# Nanobody variants against a Streptomyces STAS domain protein

The target, a STAS domain-containing protein from Streptomyces, possibly one domain of it: MLVRMYSQQRHCEGGTGVSASAQWGSVWVMELCGELDLAFIDRVERATADVLRLFPGPLVYDLRHLGFADSLLVNHLLATRRQRPVGLIGTNRYVDRMLEVTGTAAVLPTFASPEAAEAGLTRAR

The starting nanobody: QLQLVESGGGLVQAGGSMRLSCAASRNIDDYLVGWHRQAPGKQRELVAKIYEDETRRADSVKGRFTISRDNTKNTVYLQMNSLKVEDTAVYYCAADSFDTIKLYWGQGTQVTVSS

Predicted structure:
Amino acid sequence: MLVRMYSQQRHCEGGTGVSASAQWGSVWVMELCGELDLAFIDRVERATADVLRLFPGPLVYDLRHLGFADSLLVNHLLATRRQRPVGLIGTNRYVDRMLEVTGTAAVLPTFASPEAAEAGLTRAR
Amino acid sequence: QLQLVESGGGLVQAGGSMRLSCAASRNIDDYLVGWHRQAPGKQRELVAKIYEDETRRADSVKGRFTISRDNTKNTVYLQMNSLKVEDTAVYYCAADSFDTIKLYWGQGTQVTVSS
């Protein structure tokens, strides 16, 4: 039952890396799609830099369509977190495993949806 | 530190087969290990990854390349079948340590596929 794990059914062709990037209320959401490699992380880093220059609020990375991930992505997320609140949408077993074993999961909260991420990252207290 | 040494590259005719080996200097059972390649003038790209019993391959090599591991030898293999000239590249092994969030690279092994 793993047919969809390696399919191109998500249509990331030509758009692997950041498949969407847009403001969602008071947060900025970037959707990641495809299999992580060096060209992919370059695109994510460049897209993030553009958002940091244009938008002052929290960043949200949607991982729901991402395949394997490695330390390059996690290091990028942690580096971005030093500049802004960062949240994740969905789960990715490789990201989750790295954050768990290094004890850094608390600084990169995970949400079920863009709505939940906005609420969680911008909640008035 | 973890050292990775690739071997098995060389010259092969199109349509041929070749197996690359990536030997690690210590146990890598809980590492995410992968093969990447860099053709002249191109960026390094993922070829295949393995973690535990799960594998993934780039679409360009599906049906032709297989990644596997032998944990008793701390070694990961890339079996390459039905080789094409466009598979010519330097092939690099990479291992990702989840507990330090650090990616280790080998020095690479050249694969040249001649027509």

The target's site includes two loop stretches, E35 to D37 and G67 to D70, where acidic residues accompany the aromatic F68. Helices supply polar S71 and N75, basic R93 and R97, and largely nonpolar surface from L72, V74, Y94, M98, V101 and T102. However plausible, the structures and binding effects described here are computed predictions, not measurements.

## E54M

In CDR2, binder E54 lies against target F68, forms a salt bridge with R93 and hydrogen-bonds to Y94. What does methionine do here?

The replacement is predicted to be neutral, so the start remains the running best. Methionine touches target F68 and R93 without the polar bonds. Binder D53 now pairs with target R93, which may compensate, although a few contacts elsewhere lapse.

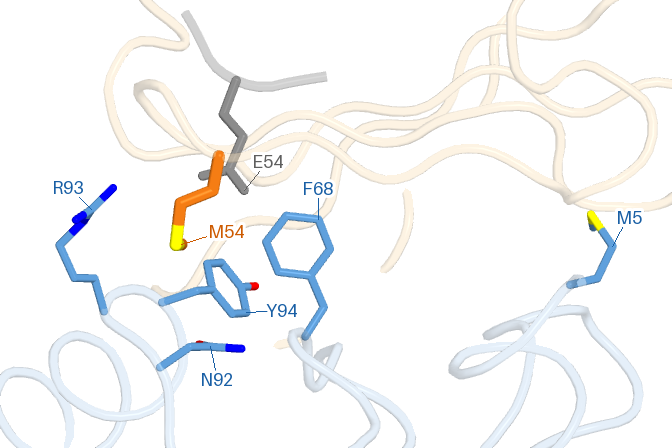
E54M near target F68, R93 and Y94, with the old side chain gray, the new one orange and target residues blue. Here and below, any dashes link polar atoms that lie close in one sampled model; the text follows the consensus of the predictions, so the two can differ.

## D96L

In CDR3, binder D96 hydrogen-bonds to the side chain and backbone of target S71, while sitting against the similarly charged D70. How does leucine fare?

Predicted binding is greatly reduced, and aspartate stays. No reliable bound structure emerges, but leucine cannot supply those hydrogen bonds, which probably matter more than any charge repulsion.

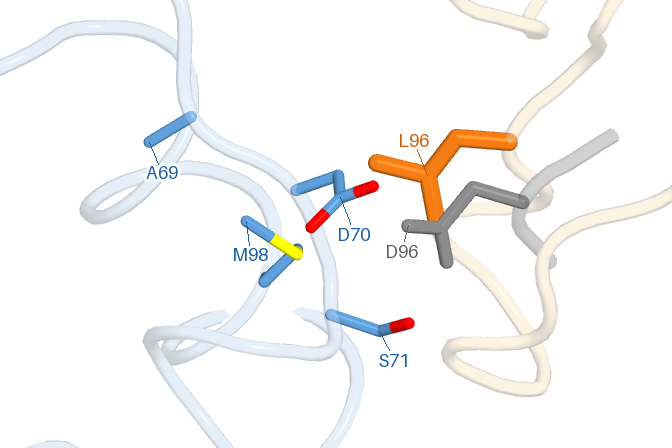
D96L beside target D70 and S71.

## L32K

Binder L32, in CDR1, rests on target F68 and D70. Does lysine suit this spot?

The design is expected to be a much weaker binder and is set aside. Its placement is uncertain; burying a charge against the aromatic ring may cost more than the nearby acid repays.

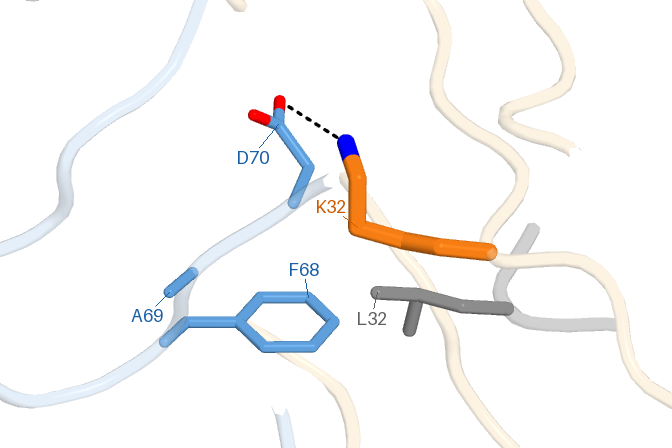
L32K with target F68, A69 and D70.

## Y51F

Binder Y51, in CDR2, contacts target R93 and Y94. What happens when phenylalanine removes its hydroxyl?

Predicted binding is essentially unchanged, and tyrosine is retained. Phenylalanine meets the same residues, suggesting that the ring does most of the work in this design.

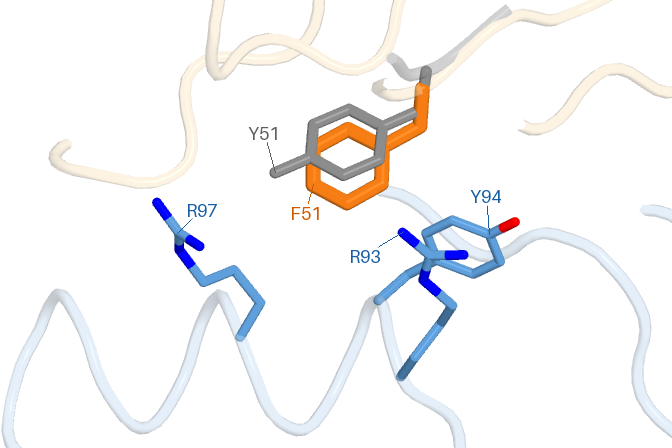
Y51F near target R93, Y94 and R97.

## D96E

Binder D96 touches target D70 and bonds to S71. What if it becomes glutamate, an acid one carbon longer?

This replacement is predicted to be deleterious and is dropped. The complex cannot be modelled confidently, but since the charge is conserved, side-chain reach seems to matter.

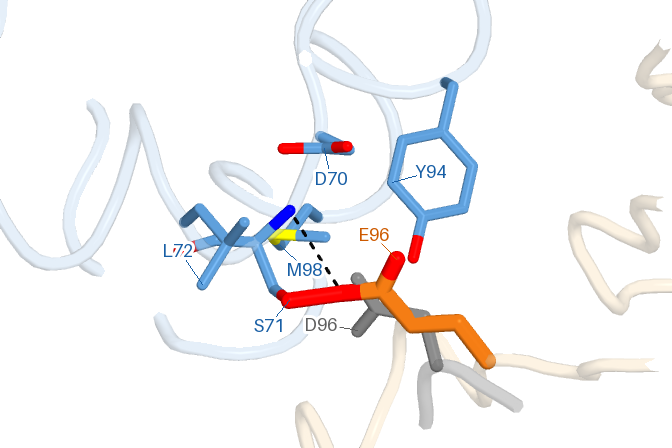
D96E among target D70, S71, Y94 and M98.

## L32H

Can histidine take over from binder L32 against target F68 and D70?

A weaker binder is expected, so leucine remains. There are no trustworthy contacts to inspect. Histidine and lysine are both more polar than leucine, which points to a preference for nonpolar packing here.

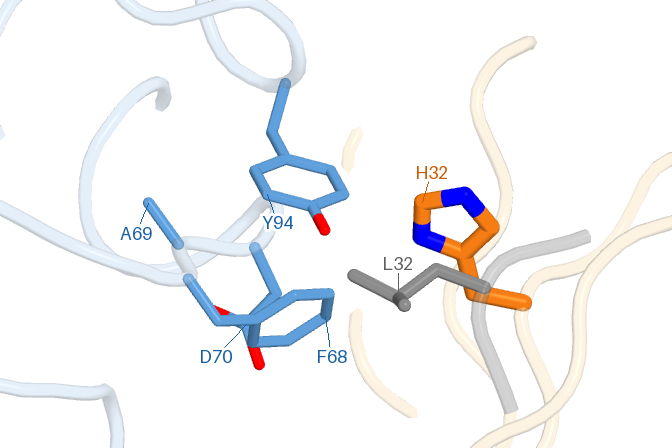
L32H beside target F68, D70 and Y94.

## E54Y

Binder E54 reaches target F68, R93 and Y94. How does tyrosine do among these neighbours?

Predicted binding is reduced, and glutamate is kept. No dependable arrangement is found. Because methionine is tolerated, lost charge alone is an unlikely cause; the bulky, rigid ring may be hard to fit.

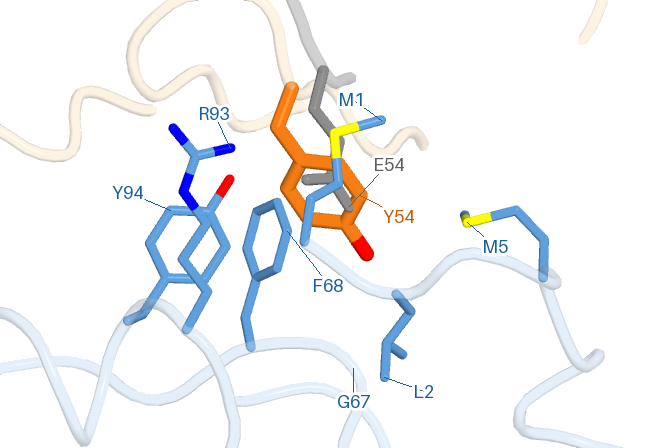
E54Y with target F68, R93 and Y94.

## I101M

In CDR3, binder I101 contacts target S71, V74, M98 and T102, and its backbone hydrogen-bonds to N75. What follows from methionine?

The replacement is predicted to be beneficial, and this design becomes the running best. Methionine keeps those interactions except the one with target M98. The contacts do not explain the gain, though an unbranched, flexible chain may settle more easily against the helices.

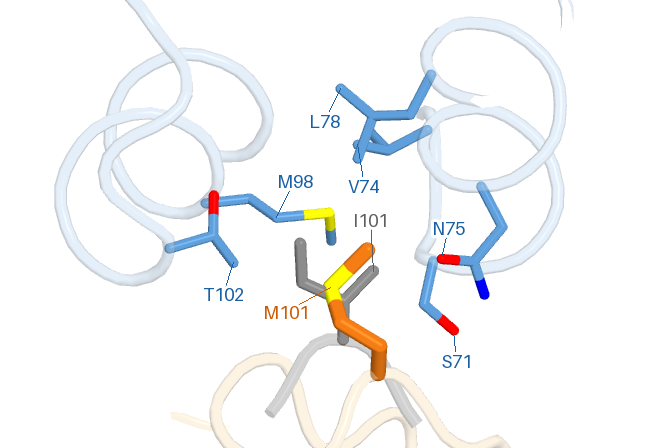
I101M among target S71, V74, N75, M98 and T102.

## D96A

In the running best, binder D96 touches target D70 and hydrogen-bonds to Y94 as well as S71. What does the smaller alanine do?

It is predicted to be strongly deleterious and is not adopted. The binding geometry is unresolved, but alanine adds no bulk, so missing hydrogen bonds are a likelier cause than crowding.

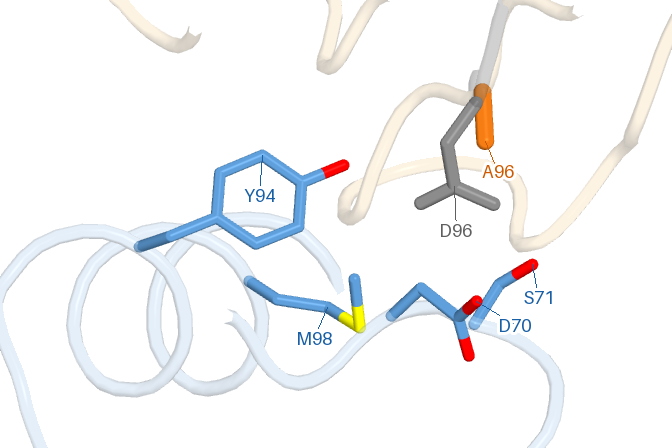
D96A laid onto the earlier design's pose, near target D70, S71 and Y94.

## R56Q

Binder R56, in CDR2, lies along target E35, G67 and F68 and forms a salt bridge with E35. How does glutamine compare?

The design is expected to be a weaker binder, and arginine stays. Glutamine touches only target F68, while binder D59 now sits near target E35. Trading an attraction for a repulsion plausibly accounts for the decline.

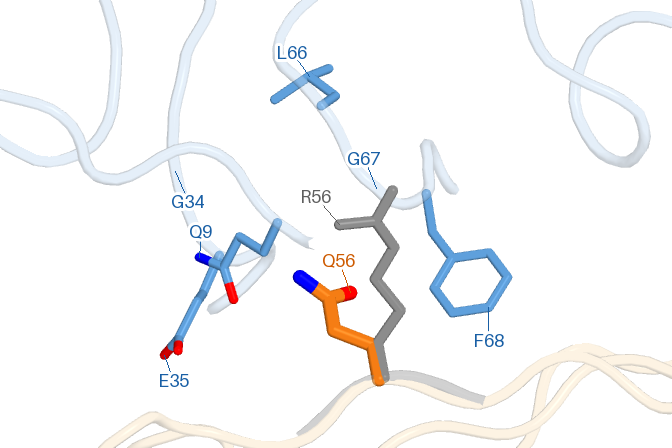
R56Q beside target E35, G67 and F68.

## K49L

Binder K49, also in CDR2, leans on target F68. What is the effect of leucine?

Predicted binding is sharply reduced, so lysine is retained. Leucine touches target L36 and F68, and binder Y51 gains contact with target R93, but other binder residues lose contacts with target E35, G67 and V101. A positive charge may suit these acidic loops: in the starting model, the lysine pairs with target D70.

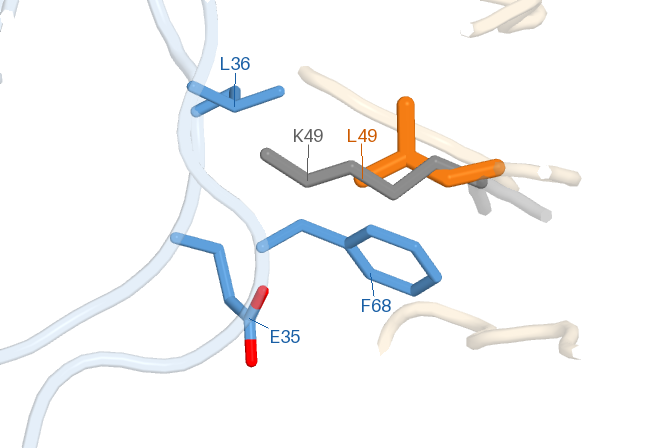
K49L with target E35, L36 and F68.

## D96L alongside I101M

With binder M101 present, can leucine replace binder D96 against target D70, S71 and Y94?

A far weaker binder is again expected, and the running best stands. No convincing complex results, presumably because leucine still lacks hydrogen-bonding groups on its side chain.

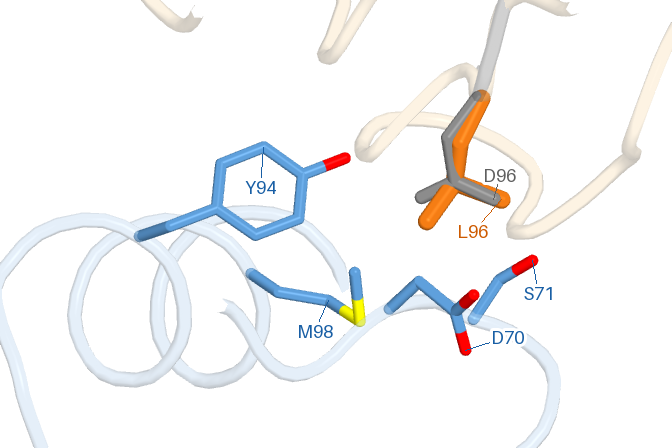
D96L overlaid on the earlier design's pose, beside target D70, S71 and Y94.

## D96P

What about proline at binder D96, the hydrogen-bond partner of target S71 and Y94?

The replacement is predicted to be highly deleterious and is discarded. Its contacts cannot be assigned reliably. Proline removes the carboxylate and may also distort CDR3 by restricting its backbone.

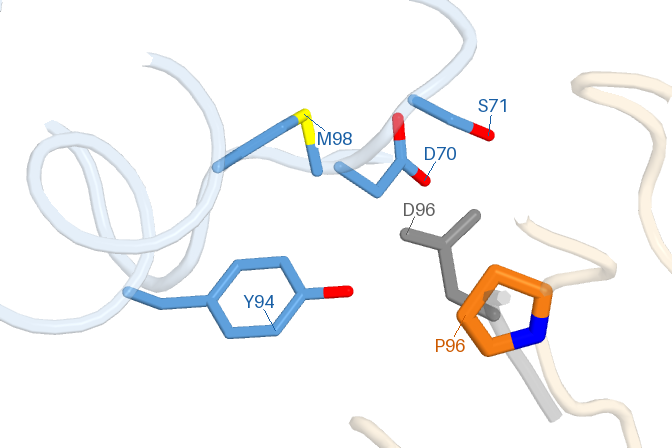
D96P placed on the earlier design's pose, with target D70, S71 and Y94.

## F98M

Binder F98, in CDR3, sits against target Y94, M98 and V101. What comes of exchanging its ring for methionine?

Predicted binding is improved, and the replacement joins I101M in the running best. Methionine keeps those partners and adds target R97, while binder D96 now also nestles against target Y94. A slimmer, pliable side chain may let the loop fit more closely.

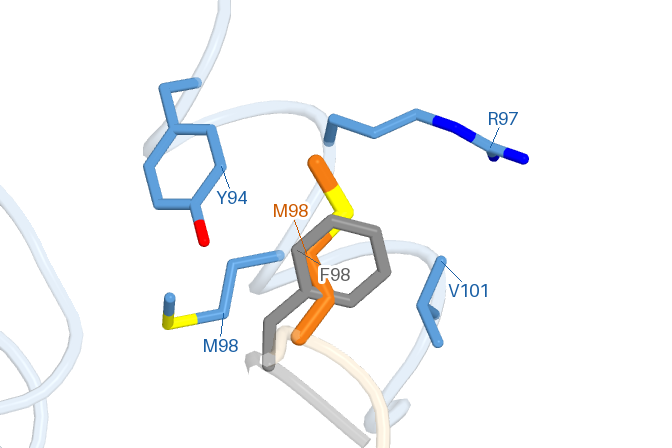
F98M among target Y94, R97, M98 and V101.

## D96A alongside F98M and I101M

Binder D96, still close to target D70 and bonded to S71, now engages target Y94 through both side chain and backbone. How does alanine fare in this setting?

Predicted binding is greatly reduced once more, and aspartate remains. The model offers no secure placement; the neighbouring methionines apparently cannot make up for the lost side-chain bonds.

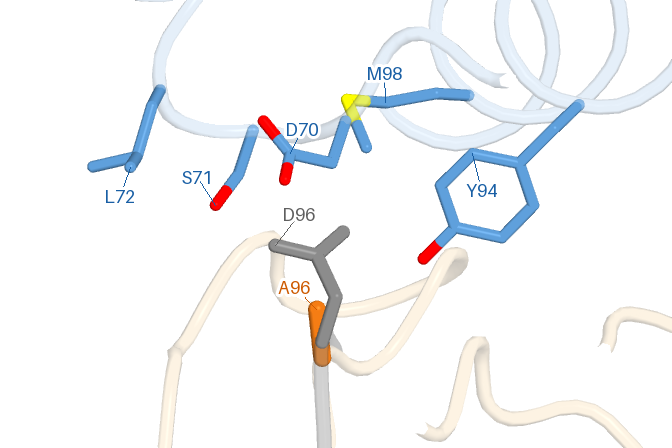
D96A superimposed on the earlier design's pose, near target D70, S71, L72 and Y94.

## D99T

Binder D99, in CDR3, only grazes target V101. What does threonine change?

The design is expected to be a stronger binder and becomes the running best. Threonine sits against target V101, where its methyl group probably suits the valine better than a charge does. Binder E52 also gains a salt bridge with target R97, and the backbone of binder M98 hydrogen-bonds to target Y94.

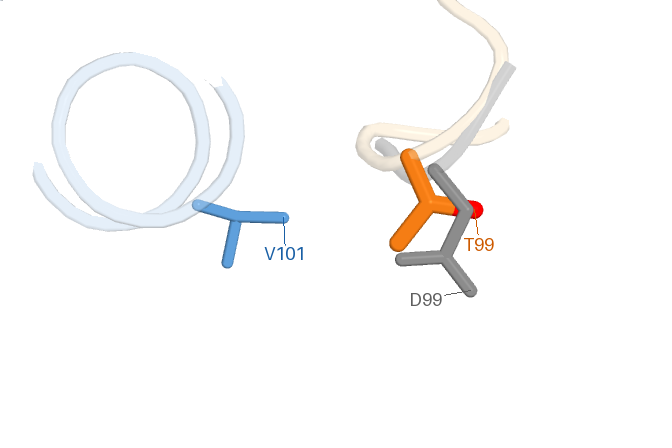
D99T beside target V101.

## What this target wants from a binder

The best design overall carries F98M, D99T and I101M: QLQLVESGGGLVQAGGSMRLSCAASRNIDDYLVGWHRQAPGKQRELVAKIYEDETRRADSVKGRFTISRDNTKNTVYLQMNSLKVEDTAVYYCAADSMTTMKLYWGQGTQVTVSS

It is expected to be a much stronger binder than the start, with moderate confidence in its modelled interface.

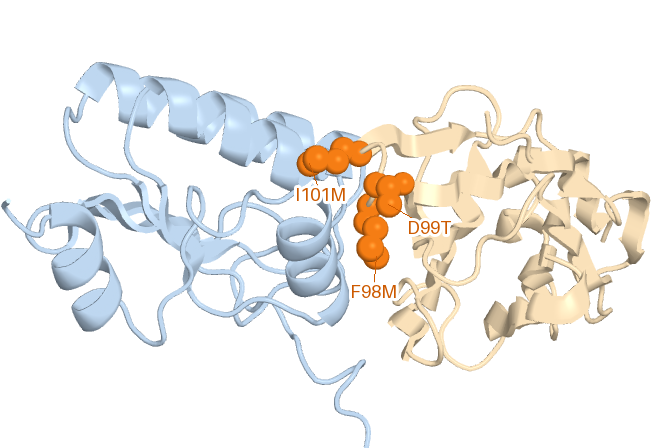
The whole final complex, with the target pale blue, the binder pale orange and side chains that differ from the start as orange spheres.

In CDR3, the predictions favor aspartate at binder position 96, hydrogen-bonded to target S71 and Y94 despite the nearby D70. Around it they favor flexible, nonpolar methionines at binder positions 98 and 101 against the helices, and threonine at 99 facing target V101.

Toward the target's loops, they favor binder L32 on target F68 and positive side chains at binder K49 and R56, the latter paired with target E35. Binder positions 51 and 54 allow some latitude, accepting phenylalanine and methionine respectively.

On the binder, the predictions argue against leucine, alanine, proline or even glutamate at 96, lysine or histidine at 32, tyrosine at 54, leucine at 49 and glutamine at 56.